# Minibinder design review: a Chloroflexota cupin

The target was a cupin from Chloroflexota.

Target sequence: MEAYNFLQNVFSSEQELPSDSILSRTLMQNDDMRVILFQFAPGQELSEHTASKPAILHFLSGTARVTLGEDAKSANPNTFIYMQPHLPHSILAETQVAMLLIMLEKGK

Starting binder: MKYEVKVILSDKETGKILREFLYYLEQKGKEWTLYPSEEGNKLDSKKFSSLEEMFLVVDEIFSEEFPNTQVTIIVKRLR

Folding the sequences together gives this model.
């Protein structure tokens, strides 16, 4: 077990994403959390659902329309969202989007 | 609707692709079914209630089975 994780760059803006695609890449995982990079081609969507763990969405590039419970919001680079477990949410990419999903694990 | 799902295992230090697995994913209503091609025999058919759940569960399965790799999942809609 390393005392830390150091990721100089979590994604490259020059990386090509195939059309009509969504990509996920695990950046790190430990007993406390999972950090996953998501990339969306324009128009791609994670439709409304819930998760059993608390989660953070942090948008790195592009724009998306996000639903959080009954609310609709625009997400832009640097948008940060904390979600309690079981909150209905969806993400629709308006452009190519890069976003971190940080799932918090139960425990300490 | 039908999708192709590629799971790519890479070396964490070099980025070299070590293995690839191919699956198909079908959405019928609110149910998502992932099933192997003949090359993707690591998972039997599995059902999910959302696409996000599919990403998270598949990532967890492959990460636990291949802990020294970086797991990348690409979902592409088939036309």
């Amino acid at each position: 077990m390393e005392a830390y994780n150091f990721l100089q760059n979590v994604f490259s803006s020059e990386q090509e994403l195939p059309s009509d695609s969504i990509l996920s890449r695990t950046l790190m995982q430990n007993d406390d959390m999972r950090v996953i990079l998501f990339q969306f081609a324009p128009g791609q969507e994670l439709s409304e659902h819930t998760a059993s763990k608390p989660a953070i969405l942090h948008f790195l590039s592009g724009t998306a329309r996000v639903t959080l419970g009954e609310d609709a919001k625009s997400a832009n680079p640097n948008t940060f969202i904390y979600m309690q477990p079981h909150l209905p949410h969806s993400i629709l990419a308006e452009t190519q989007v890069a976003m971190l999903l940080i799932m918090l694990e139960k425990g300490k | 609707m039908k999708y192709e799902v590629k799971v790519i295992l890479s070396d964490k230090e070099t980025g070299k692709i070590l293995r690839e697995f191919l699956y198909y994913l079908e959405q019928k209503g609110k149910e998502w079914t992932l099933y192997p091609s003949e090359e993707g025999n690591k998972l039997d058919s599995k059902k999910f209630s959302s696409l996000e759940e599919m990403f998270l569960v598949v990532d967890e399965i492959f990460s636990e089975e291949f802990p020294n790799t970086q797991v990348t999942i690409i979902v592409k809609r088939l036309r």

Nothing was tested at the bench, so all structures and binding outcomes here are computational predictions.

## 1. Leu51→Phe, Gln70→Arg, Arg79→Met

This mutant scored below the starting binder, which remained the working design. Phe51 added packing against target Ile22, and Arg70 lay against target Arg25 as glutamine had. Met79 gave up a salt bridge to target Asp20, although the contacts did not establish which mutation mattered.

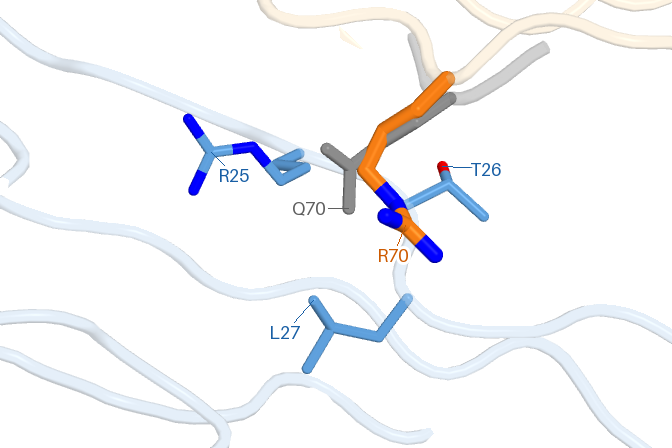
Gln70→Arg is shown near target Arg25, Thr26 and Leu27, with the old side chain gray, the new one orange and target residues blue. These views use one predicted model apiece and draw its polar contacts as dashes; the text follows the consensus of the predictions, so the two can differ.

## 2. Asp59→Thr, Thr72→Trp, Val75→Met

These mutations were expected to reduce affinity sharply. On the binder's helix, Thr59 lost aspartate's hydrogen bond to target Thr26 and salt bridge to Arg34. On its fifth strand, which paired with the target's backbone, Trp72 replaced a hydrogen bond to target Arg25 with packing, and Met75 leaned on target Ile22. The added packing apparently could not replace the polar bonds.

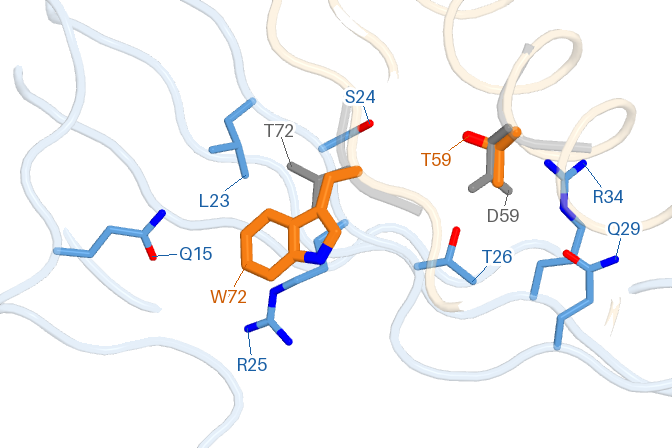
Asp59→Thr and Thr72→Trp appear with target Arg25, Thr26 and Arg34.

## 3. Ser50→Leu, Glu60→Asp, Ile73→Trp, Ile74→Arg

The result was a far poorer predicted binder than the working design. Asp60 formed a salt bridge with target Arg34, while Leu50, Trp73 and Arg74 also found new contacts. However, the binder shifted, separating its Leu51 and Glu52 from target Leu46 and its Phe55 from target Ile22. The larger side chains may have favored a less suitable seating.

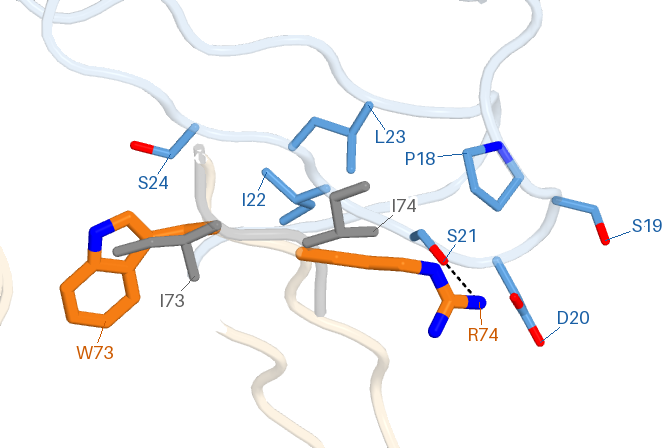
Ile74→Arg and Ile73→Trp are drawn beside target Pro18 through Ser24.

## 4. Leu56→Asp, Val75→Trp, Lys76→Arg

In silico, this mutant underperformed heavily. Asp56 exchanged hydrophobic packing on target Leu101 and Met103 for salt bridges with Arg34 and Lys53. Trp75 reached target Leu46, Arg76 kept a hydrogen bond to target Ser19, and the binder moved. Charge beside a nonpolar patch and crowding at binder position 75 were both plausible costs.

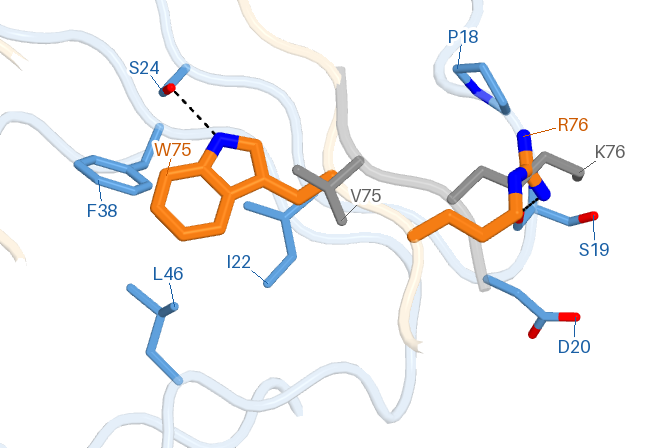
Val75→Trp and Lys76→Arg appear with target Ser19, Ile22 and Leu46.

## 5. Leu51→Phe, Glu52→Lys, Asp59→Lys

This combination scored far below the working design. Phe51 still touched target Leu46, and Lys52 preserved hydrogen bonds to target His49 and His89. Lys59 lost aspartate's bonds to target Thr26 and Arg34, and binder Val71 lost its backbone pairing with Thr26. A positive charge near that arginine was probably unfavorable.

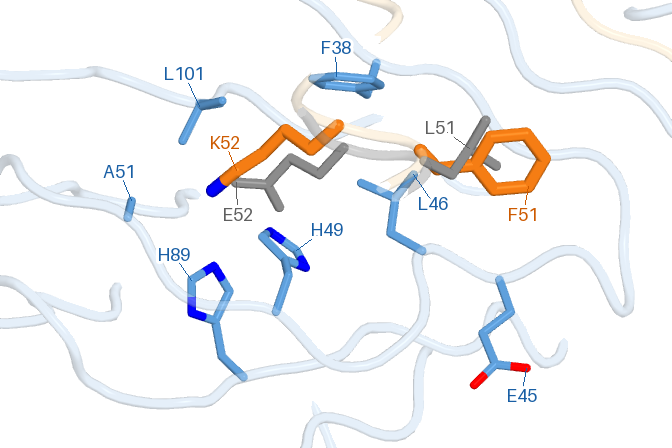
Glu52→Lys and Leu51→Phe are shown with target Leu46, His49 and His89.

## 6. Glu52→Asp, Leu56→Phe, Asp59→Lys, Val75→Phe

A large drop in affinity was predicted. The shorter Asp52 no longer bonded to the target histidines, Phe56 left target Leu101 and Met103, and Lys59 merely rested against target Thr26. Phe75 kept its backbone bond, but binder Phe55 lost target Ile22 and Leu46, suggesting a poorer fit along the helix.

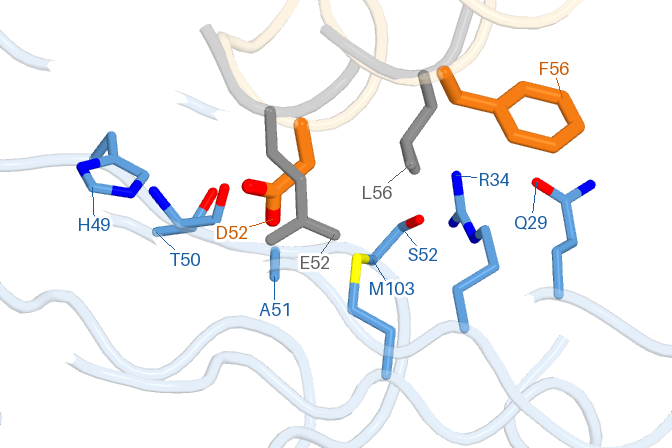
Glu52→Asp and Leu56→Phe appear near target Arg34, His49 and Met103, with the old binder overlaid on the new pose.

## 7. Ser50→Gln, Leu56→Met, Asp59→Glu, Ile73→Val

The mutant underperformed the working design in silico. Glu59 kept the salt bridge and added hydrogen bonds along the target strand, Gln50 reached target Thr50, Met56 met target Ile36, and Val73 stayed paired. Meanwhile binder Glu52 and Phe55 lost target Leu46. This mixture of gains and losses offered no clear explanation.

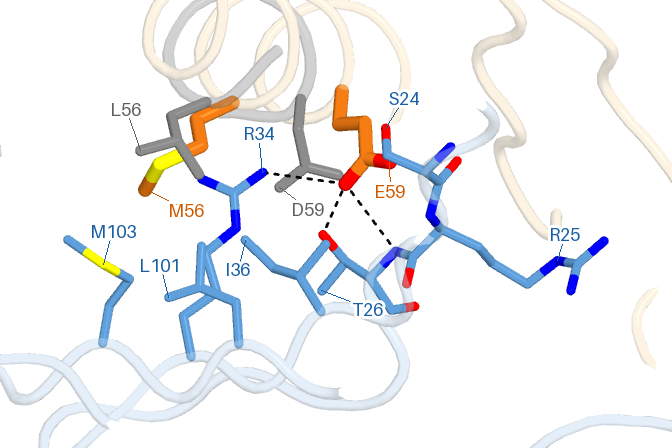
Asp59→Glu and Leu56→Met are drawn with target Thr26, Arg34 and Ile36.

## 8. Ile73→Tyr, Ile74→Thr, Val75→Thr, Lys76→Asn

Changing this stretch of the pairing strand gave a poorer predicted binder. Backbone bonds to target Ser24 and Ile22 survived, as did packing on Leu23, while Asn76 traded a bond to target Ser19 for contact with Ser21. The polar threonines may have suited the target's nonpolar Ile22 and Leu23 less well.

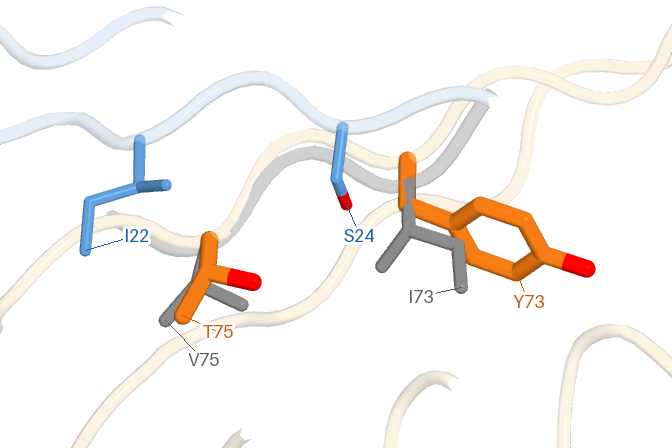
Ile73→Tyr and Val75→Thr appear beside target Ile22 and Ser24.

## 9. Glu52→Asp, Leu56→Phe, Lys76→Gly

Together, these mutations were expected to reduce affinity. Asp52 held target His49 but lost His89 and Leu46, and Gly76 lost the bond to target Ser19. Phe56 covered target Ile36, Leu101 and Met103, so broader hydrophobic contact there was apparently not enough to compensate.

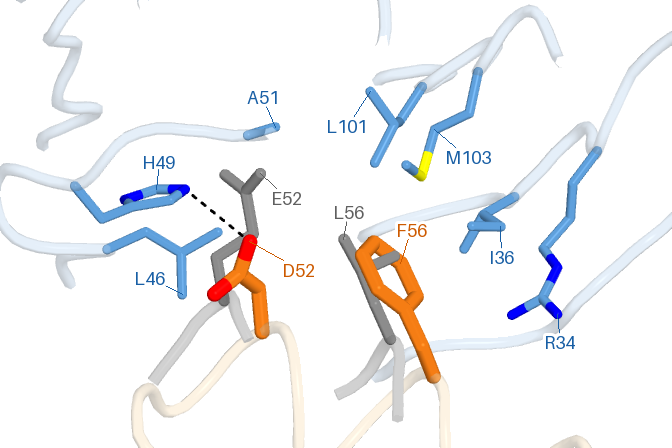
Leu56→Phe and Glu52→Asp are shown with target Ile36, His49 and Leu101.

## 10. Leu51→Ile, Glu60→Asp, Ile73→Val, Lys76→Gln

This mutant scored about level with the working design and was not carried forward. Ile51, Val73 and Gln76 preserved their predecessors' contacts. Asp60 formed a salt bridge with target Arg34, which glutamate had only grazed. That gain was perhaps offset by binder Glu52 and Phe55 losing target Leu46.

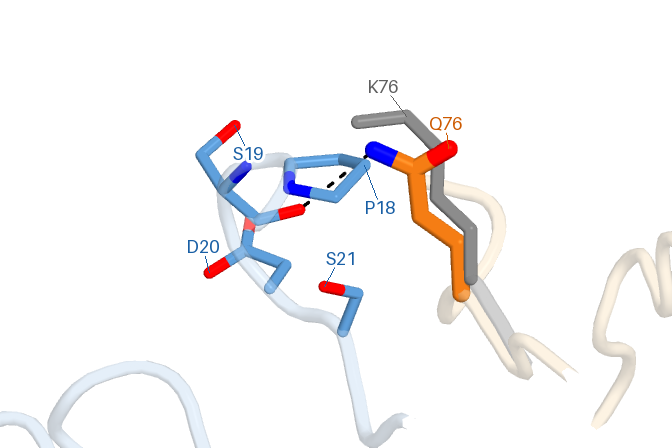
Lys76→Gln is drawn beside target Pro18 through Ser21.

## 11. Leu51→Lys, Glu52→Val, Val71→Tyr, Thr72→Trp

Predicted binding was poorer. Lys51 added a hydrogen bond to the backbone of target Glu45, and Val52 packed against target Leu46 and His49 without glutamate's hydrogen bonds. Tyr71 lost the backbone pairing with target Thr26, and Trp72 lost the bond to target Arg25, so loosening this end of the strand may have contributed.

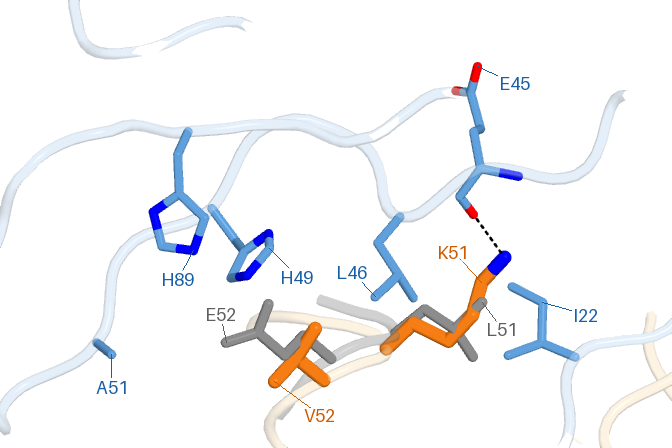
Glu52→Val and Leu51→Lys appear with target Glu45, Leu46 and His49.

## 12. Glu52→Phe, Glu60→Trp, Lys76→Gly, Arg79→Phe

Expected affinity was essentially unchanged, and the working design was kept. Phe52 lay against target His49 and Leu101, and Trp60 against target Arg34. Hydrogen bonds to the target histidines and Ser19 disappeared, as did the salt bridge to Asp20. Either those links were dispensable or the aromatic packing made up for them.

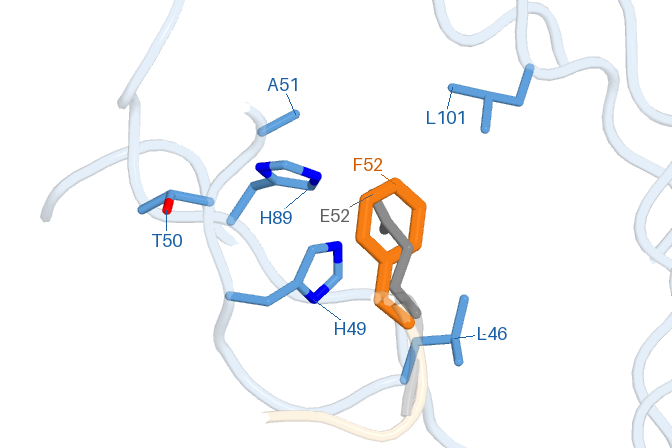
Glu52→Phe is shown among target His49, His89 and Leu101.

## 13. Leu51→Gln, Phe55→Val, Gln70→Trp, Lys76→Asn

This set scored below the working design. Binder Phe55 had spanned target Ile22, Ser24, Phe38 and Leu46, whereas the small valine hardly reached that surface. Gln51 retained target Leu46, Trp70 gained packing, and Asn76 made little contact. Removal of the ring was a likely cost, though it was never tested alone.

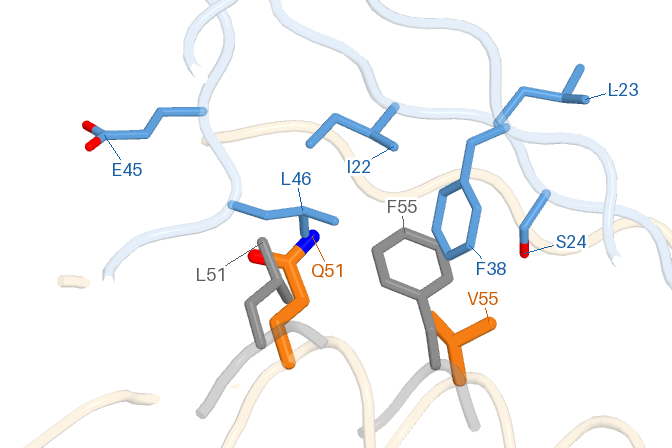
Phe55→Val and Leu51→Gln are drawn with target Ile22, Phe38 and Leu46.

## 14. Tyr3→Arg, Glu52→Val, Glu60→Asp

The mutant outperformed the working design in silico and replaced it. Val52 kept the packing on target Leu46 and His49 while shedding the histidine hydrogen bonds, and Asp60 gained a salt bridge to target Arg34. Arg3, like tyrosine, made no lasting target contact. A nonpolar residue beside the target leucine and an engaged acid beside its arginine plausibly helped. Both mutations had appeared in poorer mutants, however, so neither could take sole credit.

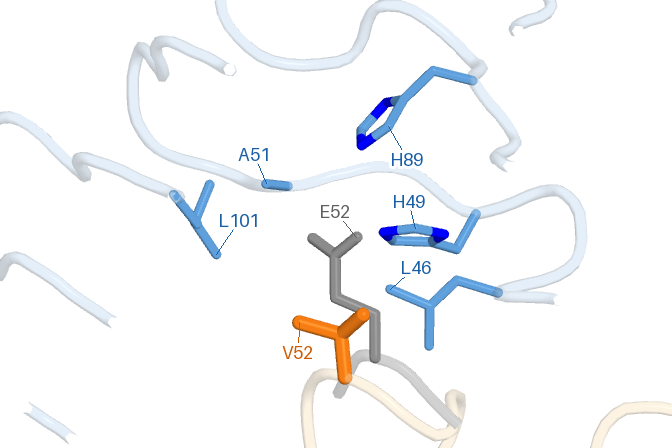
Glu52→Val appears with target Leu46, His49 and His89.

## 15. Ile17→Thr, Trp32→Phe, Leu56→Val, Val75→Ala

These mutations were expected to enhance affinity further, and all four entered the working design. Val56 touched only target Arg34, giving up Ile36 and Met103, while Ala75 kept the backbone bond to target Ile22. Binder Asp59 lost its salt bridge but gained a bond to the backbone of target Thr26. Thr17 and Phe32 had no stable target contacts. Smaller side chains may have let the helix settle differently, but the contacts left the cause uncertain.

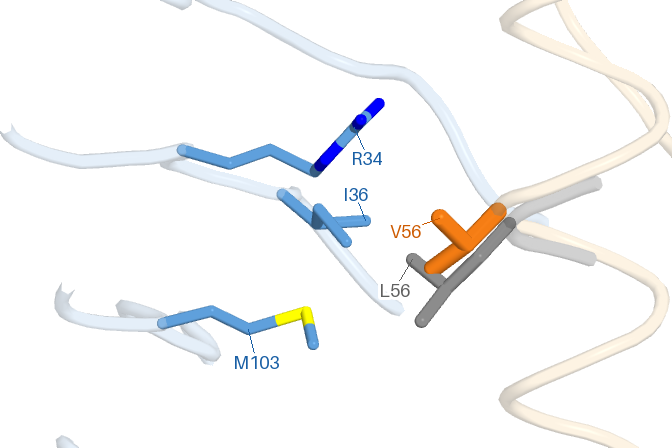
Leu56→Val is shown with target Arg34, Ile36 and Met103.

## 16. Gln27→Thr, Val56→Asp, Gln70→Tyr, Ile73→Ser

Against the updated working design, this was a poorer predicted binder and was set aside. Binder Asp56 and Asp59 both formed salt bridges to target Arg34, but Asp59 and Tyr70 lost hydrogen bonds to the backbone of target Thr26. Ser73 stayed paired, and Thr27 lay clear of the target. The salt bridges seemingly did not repay those losses or the cost of charge near a hydrophobic surface.

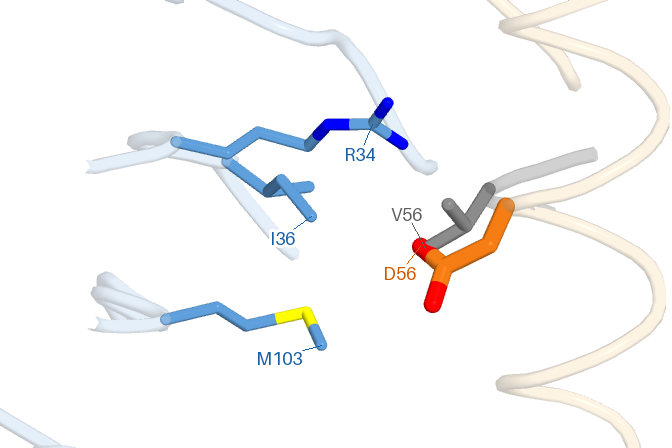
Val56→Asp is drawn with target Arg34, Ile36 and Met103.

## 17. Thr33→Asn, Leu51→His, Glu64→Ala

The mutant scored far below the working design and was discarded. Its complex could not be modelled reliably, leaving the new contacts unknown. Of the replaced residues, only Leu51 had consistently touched the target, at Leu46. A polar histidine may have disrupted that packing, though effects on the binder's fold were also possible.

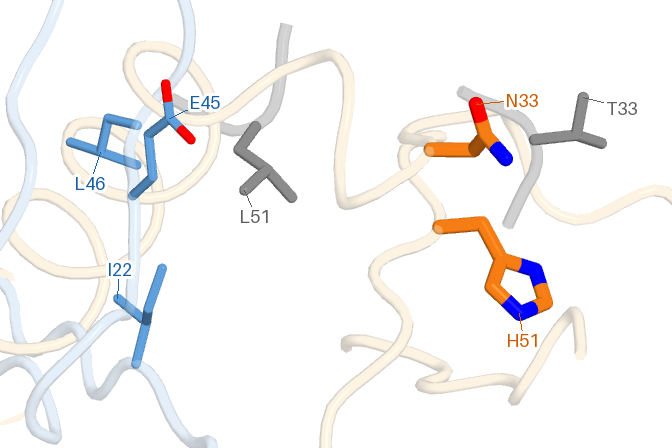
Leu51→His and Thr33→Asn are overlaid on the earlier design's pose, with target Ile22, Glu45 and Leu46 drawn.

## The final design

Mutant 15 was the best predicted binder and had a confidently modelled interface. It carried Tyr3→Arg, Ile17→Thr, Trp32→Phe, Glu52→Val, Leu56→Val, Glu60→Asp and Val75→Ala.

Final sequence: MKREVKVILSDKETGKTLREFLYYLEQKGKEFTLYPSEEGNKLDSKKFSSLVEMFVVVDDIFSEEFPNTQVTIIAKRLR

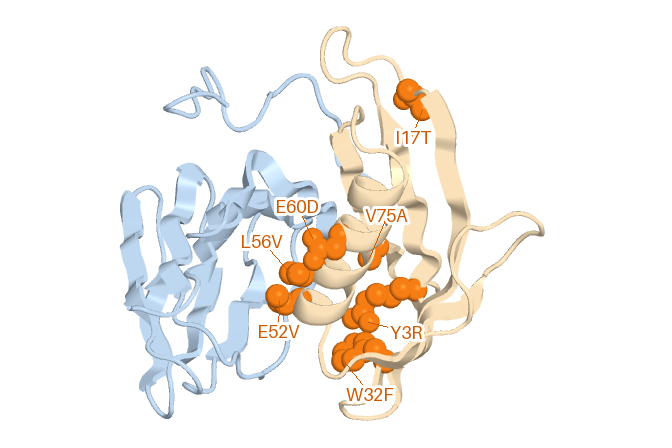
The final complex shows the target in pale blue and the binder in pale orange, with side chains changed from the start as orange spheres.

## What the predictions favored

Because mutations always came in groups, these preferences remained inferences. The predictions favored a binder strand pairing through positions 73, 75 and 77 with target Ser24, Ile22 and Asp20. Binder Ile74 covered target Leu23, while Gln70 and Thr72 supplied hydrogen bonds to target Thr26 and Arg25. A small nonpolar residue suited position 75.

On the binder's helix, they favored aliphatic residues at 51 and 52 against target Leu46, Phe55 over target Ile22 and Phe38, and a compact hydrophobic residue at 56. Aspartates at 59 and 60 engaged target Thr26 and Arg34, respectively.

The binder changes to avoid were replacing Asp59, shrinking Phe55, or introducing a polar residue at 51, an acid or larger side chain at 56, tryptophan at 72, or bulk at 73 or 75. Each appeared only in poorer predicted binders, often despite new contacts.